Mutating a minibinder against a DUF402 domain-containing protein

The binder covers a surface of strands and loops where tyrosines and aliphatic side chains lie among arginines and acidic residues. This surface belongs to a DUF402 domain-containing protein from Actinomycetes. All structures and binding changes described here come from computation, and none has been observed in an experiment.

Target sequence: MSPERITVLSRDVPHPGVRAGRVAAFEYDIPEGRYVRPGAGRRQRAFLLLDESAQLCQPVMFKPERAGWWYVDLVDIREQEDTVHVVDHYVDFIVGPPGLPYRILDLHELGEALTSGELTPHQVAHVLAAIQTFADRHLQGKGHHGPQWPDFPPAALGPVRDIAIPRP

Starting binder, 69 residues: MTLAEAQRIYDELKAVSPYMSKREYRVWLRLDRLVRREGRVTVADVEDALAALEEAQELDASDPDAHPQ

Predicted starting complex, target first:
Amino acid sequence: MSPERITVLSRDVPHPGVRAGRVAAFEYDIPEGRYVRPGAGRRQRAFLLLDESAQLCQPVMFKPERAGWWYVDLVDIREQEDTVHVVDHYVDFIVGPPGLPYRILDLHELGEALTSGELTPHQVAHVLAAIQTFADRHLQGKGHHGPQWPDFPPAALGPVRDIAIPRP
Amino acid sequence: MTLAEAQRIYDELKAVSPYMSKREYRVWLRLDRLVRREGRVTVADVEDALAALEEAQELDASDPDAHPQ
């Protein structure tokens, strides 16, 4: 299936991207003055698993001790023709290279959002389901290959992994 | 701080908000929801947001797992 050009709206800023079936990629620049790891550059590539409510990247802003680690955001995704709208929700993962751990970040903040009323019970249930699904499919479970992740980085990203995205 | 200064700060925060860290962006979203609910910017809300932003920046600087965006 040939990749198609799309627009990804993140924090209401449009970014050029590509979509192939149920996966997408987009890129953005880290503003001057913000820290980036030496040698990483300021262009950040990010990926979307459109059916899993997940955004993934290897952050250029991670410090050297996290070089090679991935950051996974659980997000709300709405698709309308050539536009993909992404809204960040609370819980994230950081995922180490094979042989190193993953961690779930800020899970307590989801609980606080429920008790304060910032999120409805239905919204919290959705996020919890997304956490469990992502972890089970990609990070947990018994892989035949020892310390290897079951499927991380997700193989589904292959069609958009290296496609060039024009700069805006 | 005057109301005019608070309005200017709010407008500047809105303009830079897409580029904030995750902790900073949550502070911004809280301020924005208050302004929308109240129908106007207030000095107290902006002052509270600035204090919360400073705290977020301190936490980001000290956290090896900090959320870049």

The starting binder meets the target through the loop after its first helix, the beginning of its second helix and its C-terminal tail. Each trial mutates the baseline, the best design up to that point.

The first trial is S17A, and against the baseline this variant is predicted to tie on affinity. Binder position 17, in the first helix, only grazes target R11 as either serine or alanine, so the hydroxyl seems to contribute little. The baseline stays.

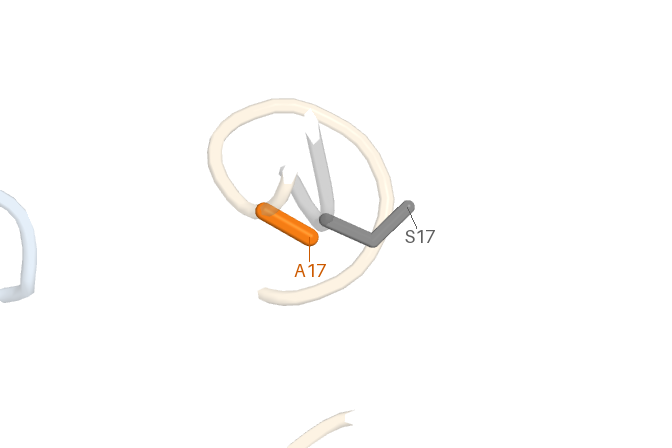
Close-up of S17A, with no target residue near enough to draw; in close-ups the old side chain is gray, the new one orange and target residues blue. Each close-up shows one of several predicted models, with close polar atoms joined by dashes; some don't hold up in repeat predictions, and the text doesn't count them.

In terms of binding the target, I9T is expected to leave the binder on par with the baseline. Neither isoleucine nor the smaller, more polar threonine keeps a contact with the target from this first-helix position. Minor contacts change elsewhere, and I9 is retained.

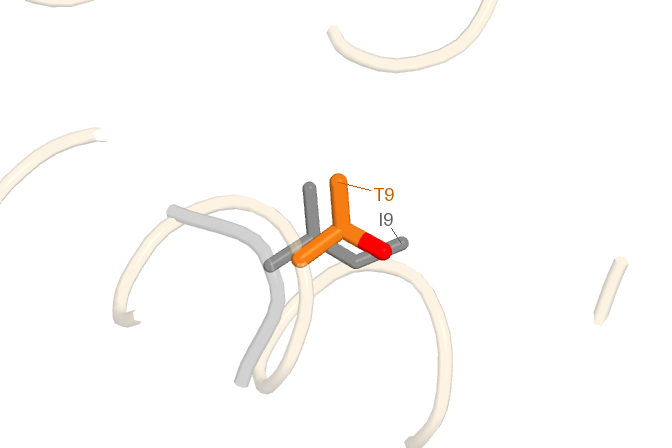
Close-up of I9T, with no target residue near enough to draw.

Once Y25R and P68Y are made, the binder is predicted to grip the target more loosely than the baseline does. Binder Y25, in the second helix, lies against target R11, while P68 in the tail rests on target P59, M61 and F62. The variant has no reliable pose. Putting an arginine beside R11 could cause repulsion, but either mutation may be responsible, and both are dropped.

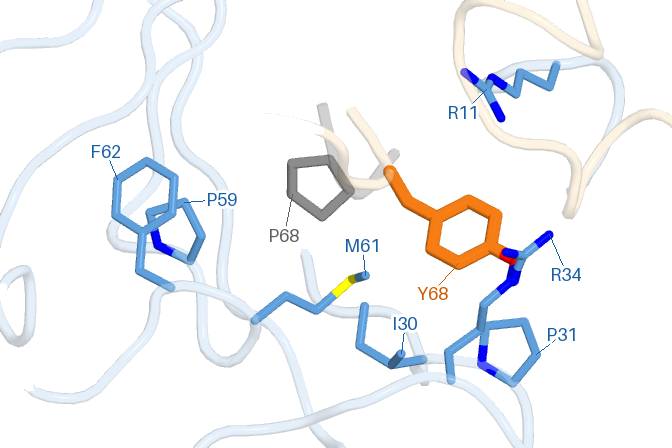
Close-up of P68Y with target R11, I30, P31, R34, P59, M61 and F62.

Against the baseline, the variant with R26V, R30G and P64A loses heavily on predicted affinity. Binder R26 lies against target Y90 and forms a salt bridge with E109, which valine cannot do. Binder R30 has no lasting contact, though glycine might destabilize the second helix, and P64 in the tail only skims the target. With no dependable pose, these explanations remain tentative. The baseline stands.

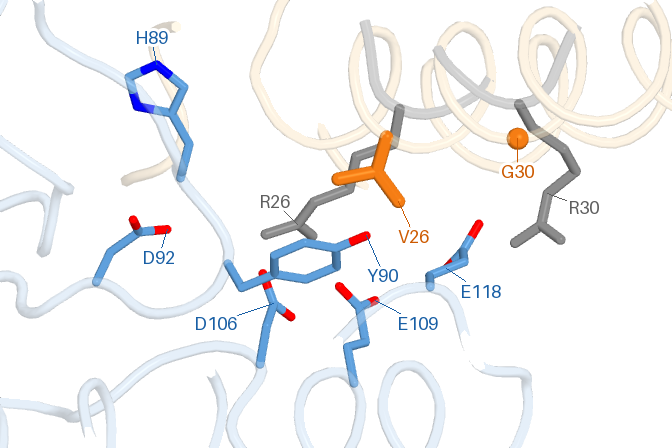
Close-up of R26V and R30G with target H89, Y90, D92, D106, E109 and E118.

For binding the target, M20A with Y25E makes the binder far inferior to the baseline in the model. Both positions meet target R11, M20 through a backbone hydrogen bond from the loop and Y25 through packing. Alanine keeps that backbone and glutamate might have paired with the arginine, yet no credible pose emerges. Both charged replacements for Y25 accompany losses, hinting that its ring matters, though neither is tested alone. The pair is discarded.

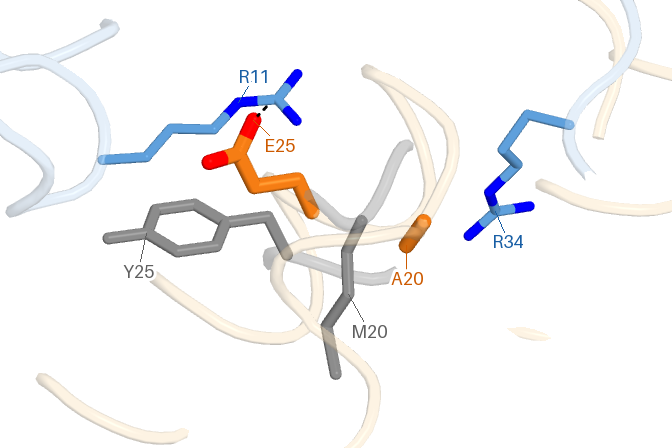
Close-up of Y25E and M20A with target R11 and R34.

With S21E and D65A in place, the binder is expected to hold the target more loosely than the baseline does. In the loop, binder S21 makes only glancing contact, whereas glutamate forms a salt bridge with target R34. In the tail, alanine still touches target I94 but gives up the salt bridges from D65 to R66 and R103. The new ion pair may not repay that loss, or position 21 may simply suit serine better. Neither mutation is kept.

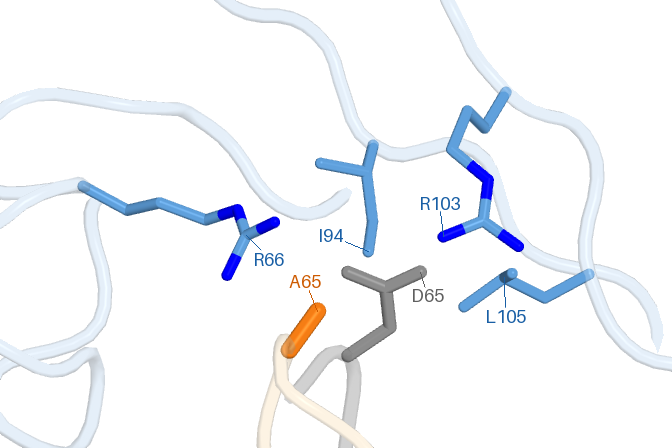
Close-up of D65A with target R66, I94, R103 and L105.

Against the baseline, the K22W and H67F variant is predicted to lose on affinity. Binder K22, in the second helix, reaches an acidic cluster of target D73, D88 and D92. Binder H67 hydrogen-bonds to target Y71 and D106. Tryptophan has no charge to offer the cluster, and phenylalanine cannot make those hydrogen bonds. Either could explain the result, but the pose is too uncertain to tell, and the baseline remains.

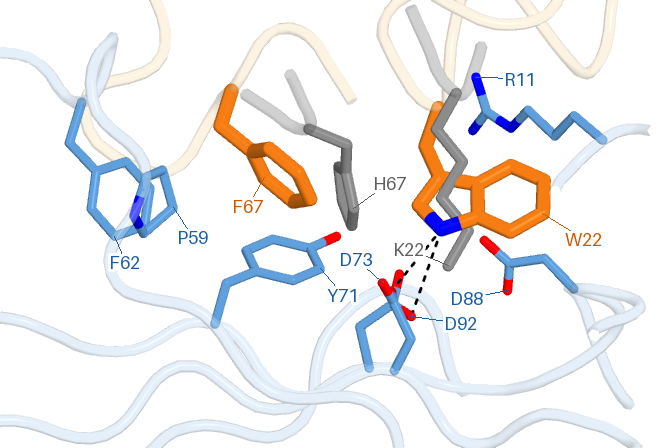
Close-up of K22W and H67F with target R11, P59, F62, Y71, D73, D88 and D92.

In terms of binding the target, E24K, E54D and Q69N together make the binder superior to the baseline, as modelled. Binder E24 hardly reaches target R34, but K24 lays its long side chain against Y35. In the third helix, E54 has no stable partner, while the shorter D54 hydrogen-bonds to that same tyrosine. In the tail, N69 hydrogen-bonds to target Y28, where Q69 only packs.

The pose also shifts. Binder L13, V16 and Y19 gain contacts with target Y35, V36 and Y28, respectively, while the hydrogen bonds from Y19 to target R34 and from H67 to target D106 disappear. Gathering residues around Y35 plausibly helps, although no single mutation can take the credit. All three enter the baseline.

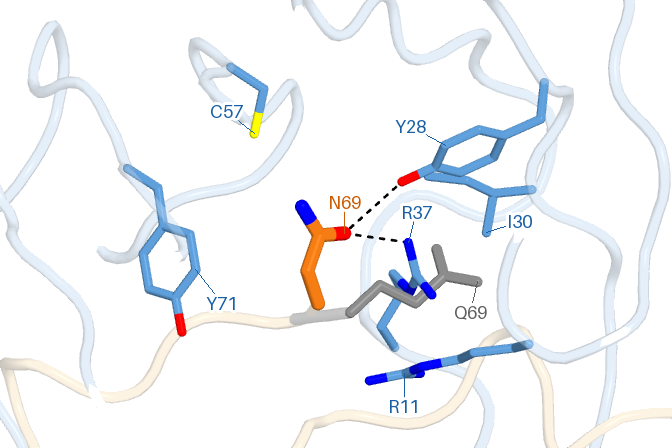
Close-up of Q69N with target R11, Y28, I30, R37, C57 and Y71.

Once V16W and H67I are made, the predicted grip is looser than the baseline's. Tryptophan extends the first helix's contact from target V36 to E32 and G33, and isoleucine in the tail adds target P59 to F62 and Y71. However, binder Y19 loses a backbone hydrogen bond with target R37, and D54 loses its bond to Y35. Extra packing apparently does not make up for disturbed polar contacts. The baseline is unchanged.

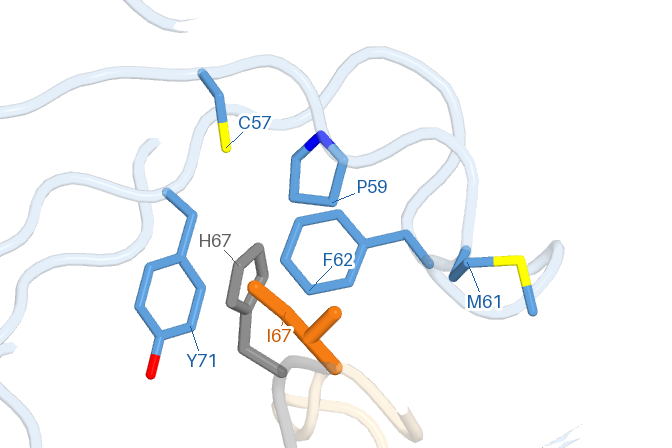
Close-up of H67I with target C57, P59, M61, F62 and Y71.

Against the baseline, the P68W variant wins on predicted affinity. In this pose binder P68 rests on target R37 alone, whereas tryptophan reaches both R37 and Y28. A broad indole ring suits arginine and aromatic neighbors, which probably explains the gain even as binder D60 and D63 lose backbone hydrogen bonds to target K63. W68 is carried forward.

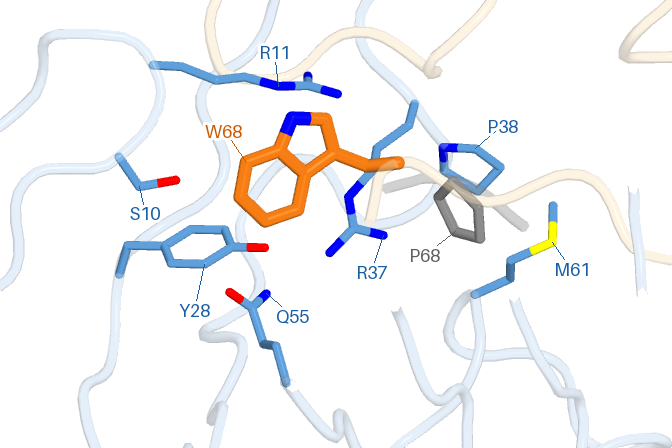
Close-up of P68W with target S10, R11, Y28, R37, P38, Q55 and M61.

For binding the target, E38Q is predicted to put the binder level with the baseline. This second-helix position makes no sustained contact with or without its charge, so E38 stays.

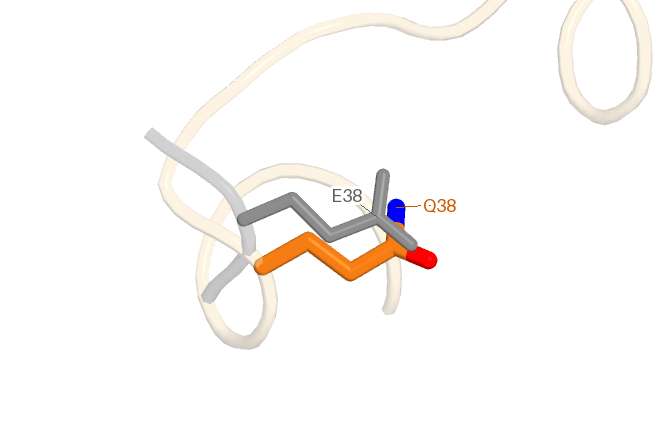
Close-up of E38Q, with no target residue near enough to draw.

Once S21I is made, the binder is expected to grip the target far more loosely than the baseline does. Binder S21 merely brushes target R11 and R37, while isoleucine presses against R34 and the pose moves. Binder K22 and R26 find new polar partners, but L13, V16 and Y19 come away from target Y35, V36 and Y28. The branched side chain seems to pry the binder off this patch, showing how a residue with little contact can still matter. Serine is retained.

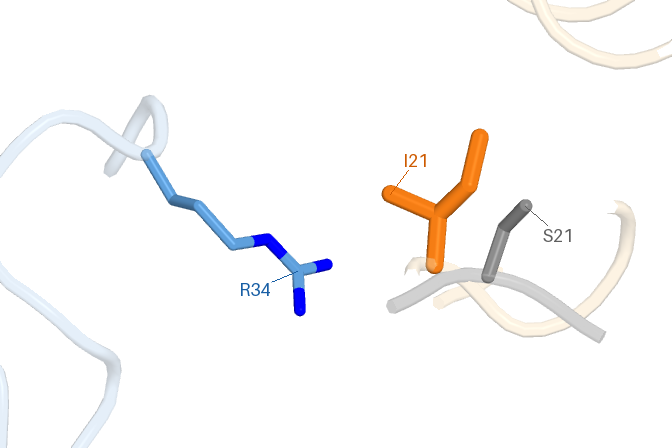
Close-up of S21I with target R34.

Against the baseline, the variant carrying S21P and K24L is computed to lose on affinity. Binder L24 lies on target Y35 as lysine does, and P21 only grazes it. Elsewhere the tail gains contacts, but binder Y19 loses its backbone bond with target R37 and D54 loses a salt bridge with R34. Proline may distort the loop, though leucine could share the blame. Both are set aside.

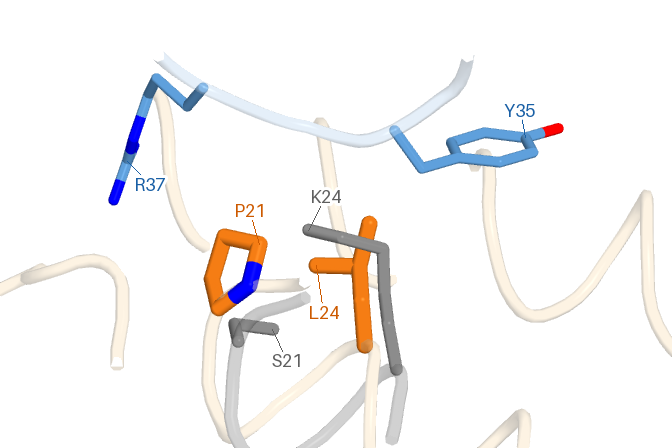
Close-up of K24L and S21P with target Y35 and R37.

In terms of binding the target, V16Y, Y19V and K24L are predicted to make the binder far inferior to the baseline. These binder positions cover target V36, Y28, P31 and Y35, and the variant yields no trustworthy pose. Valine would lack the reach of the Y19 ring, and tyrosine may crowd position 16, but the effects cannot be separated. The baseline holds.

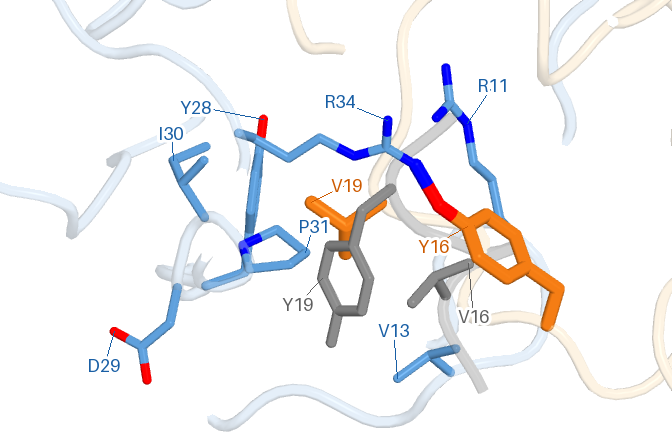
Close-up of Y19V and V16Y with target R11, V13, Y28, D29, I30, P31 and R34.

With H67F and W68P made, the modelled grip is looser than the baseline's. Binder F67 stays against target Y71 but trades M61 for C57. Proline at 68 sits on target P38 and M61, giving up tryptophan's contacts with Y28 and R37. Reversing the earlier gain likely accounts for some of the loss, leaving phenylalanine's share unclear. Neither is adopted.

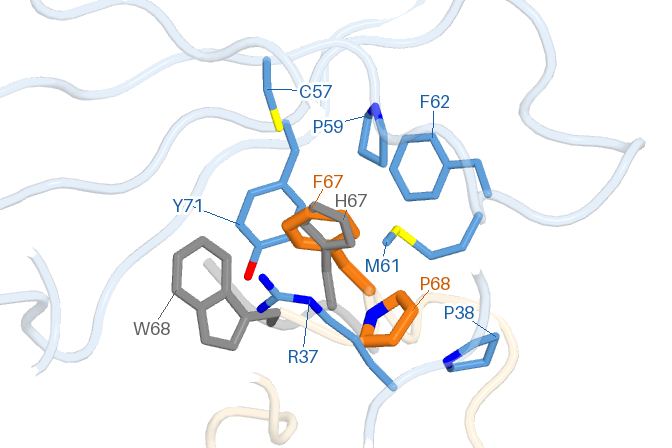
Close-up of H67F and W68P with target R37, P38, C57, P59, M61, F62 and Y71.

Against the baseline, the V16L and D48N variant is predicted to win on affinity. Binder L16 keeps valine's contact with target V36 and extends to G33 and R34. Position 48, in the third helix, has no persistent contact before or after. The contacts point to leucine, which may fill the space without the bulk of tryptophan or tyrosine, but removing the charge at 48 could also contribute. Both mutations are kept.

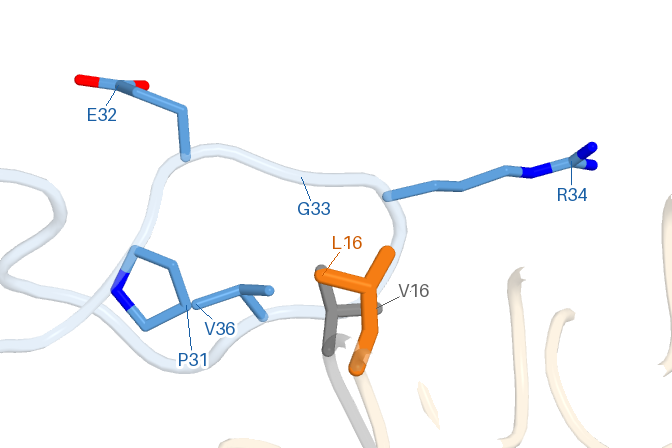
Close-up of V16L with target P31, E32, G33, R34 and V36.

This variant is the best design overall, combining V16L, E24K, D48N, E54D, P68W and Q69N. Its modelled interface is confident, and it is predicted to bind far better than the starting design.

Final binder: MTLAEAQRIYDELKALSPYMSKRKYRVWLRLDRLVRREGRVTVADVENALAALDEAQELDASDPDAHWN

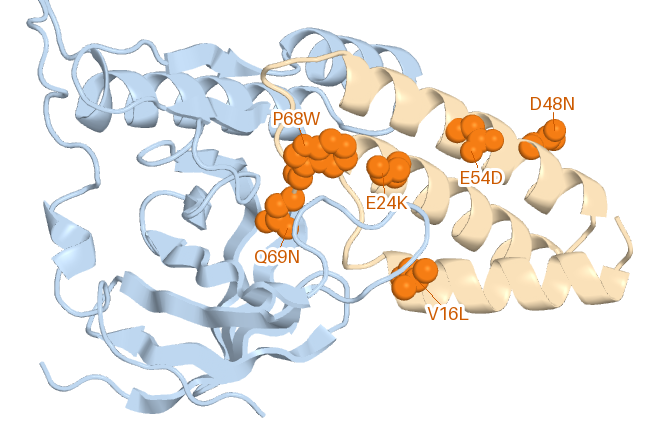
The final complex, with the target pale blue, the binder pale orange and side chains that differ from the start as orange spheres.

The predictions favor a binder that wraps the target loop around Y35. Binder L13, M20, K24, L50 and L53 surround that tyrosine with aliphatic surface, D54 supplies a hydrogen bond, and a medium-sized hydrophobic residue at 16 covers target V36. They also favor aromatic rings at binder 19, against target Y28 and P31, and at 25, against R11, along with a loop whose backbone bonds to target R11 and R37.

The preferred designs keep complementary charges: binder K22 at the target's aspartate cluster, R26 at E109, and D65 between R66 and R103. In the tail they retain histidine at 67, against target Y71, and gain from tryptophan at 68, against R37.

The clearest thing to avoid is a bulky, branched residue in place of binder S21. Large aromatics at 16, charges at 25 and removal of the salt-bridging residues also accompany weaker predicted binding, though only in combination with other mutations. The changes tried at binder 9, 17 and 38 make little predicted difference.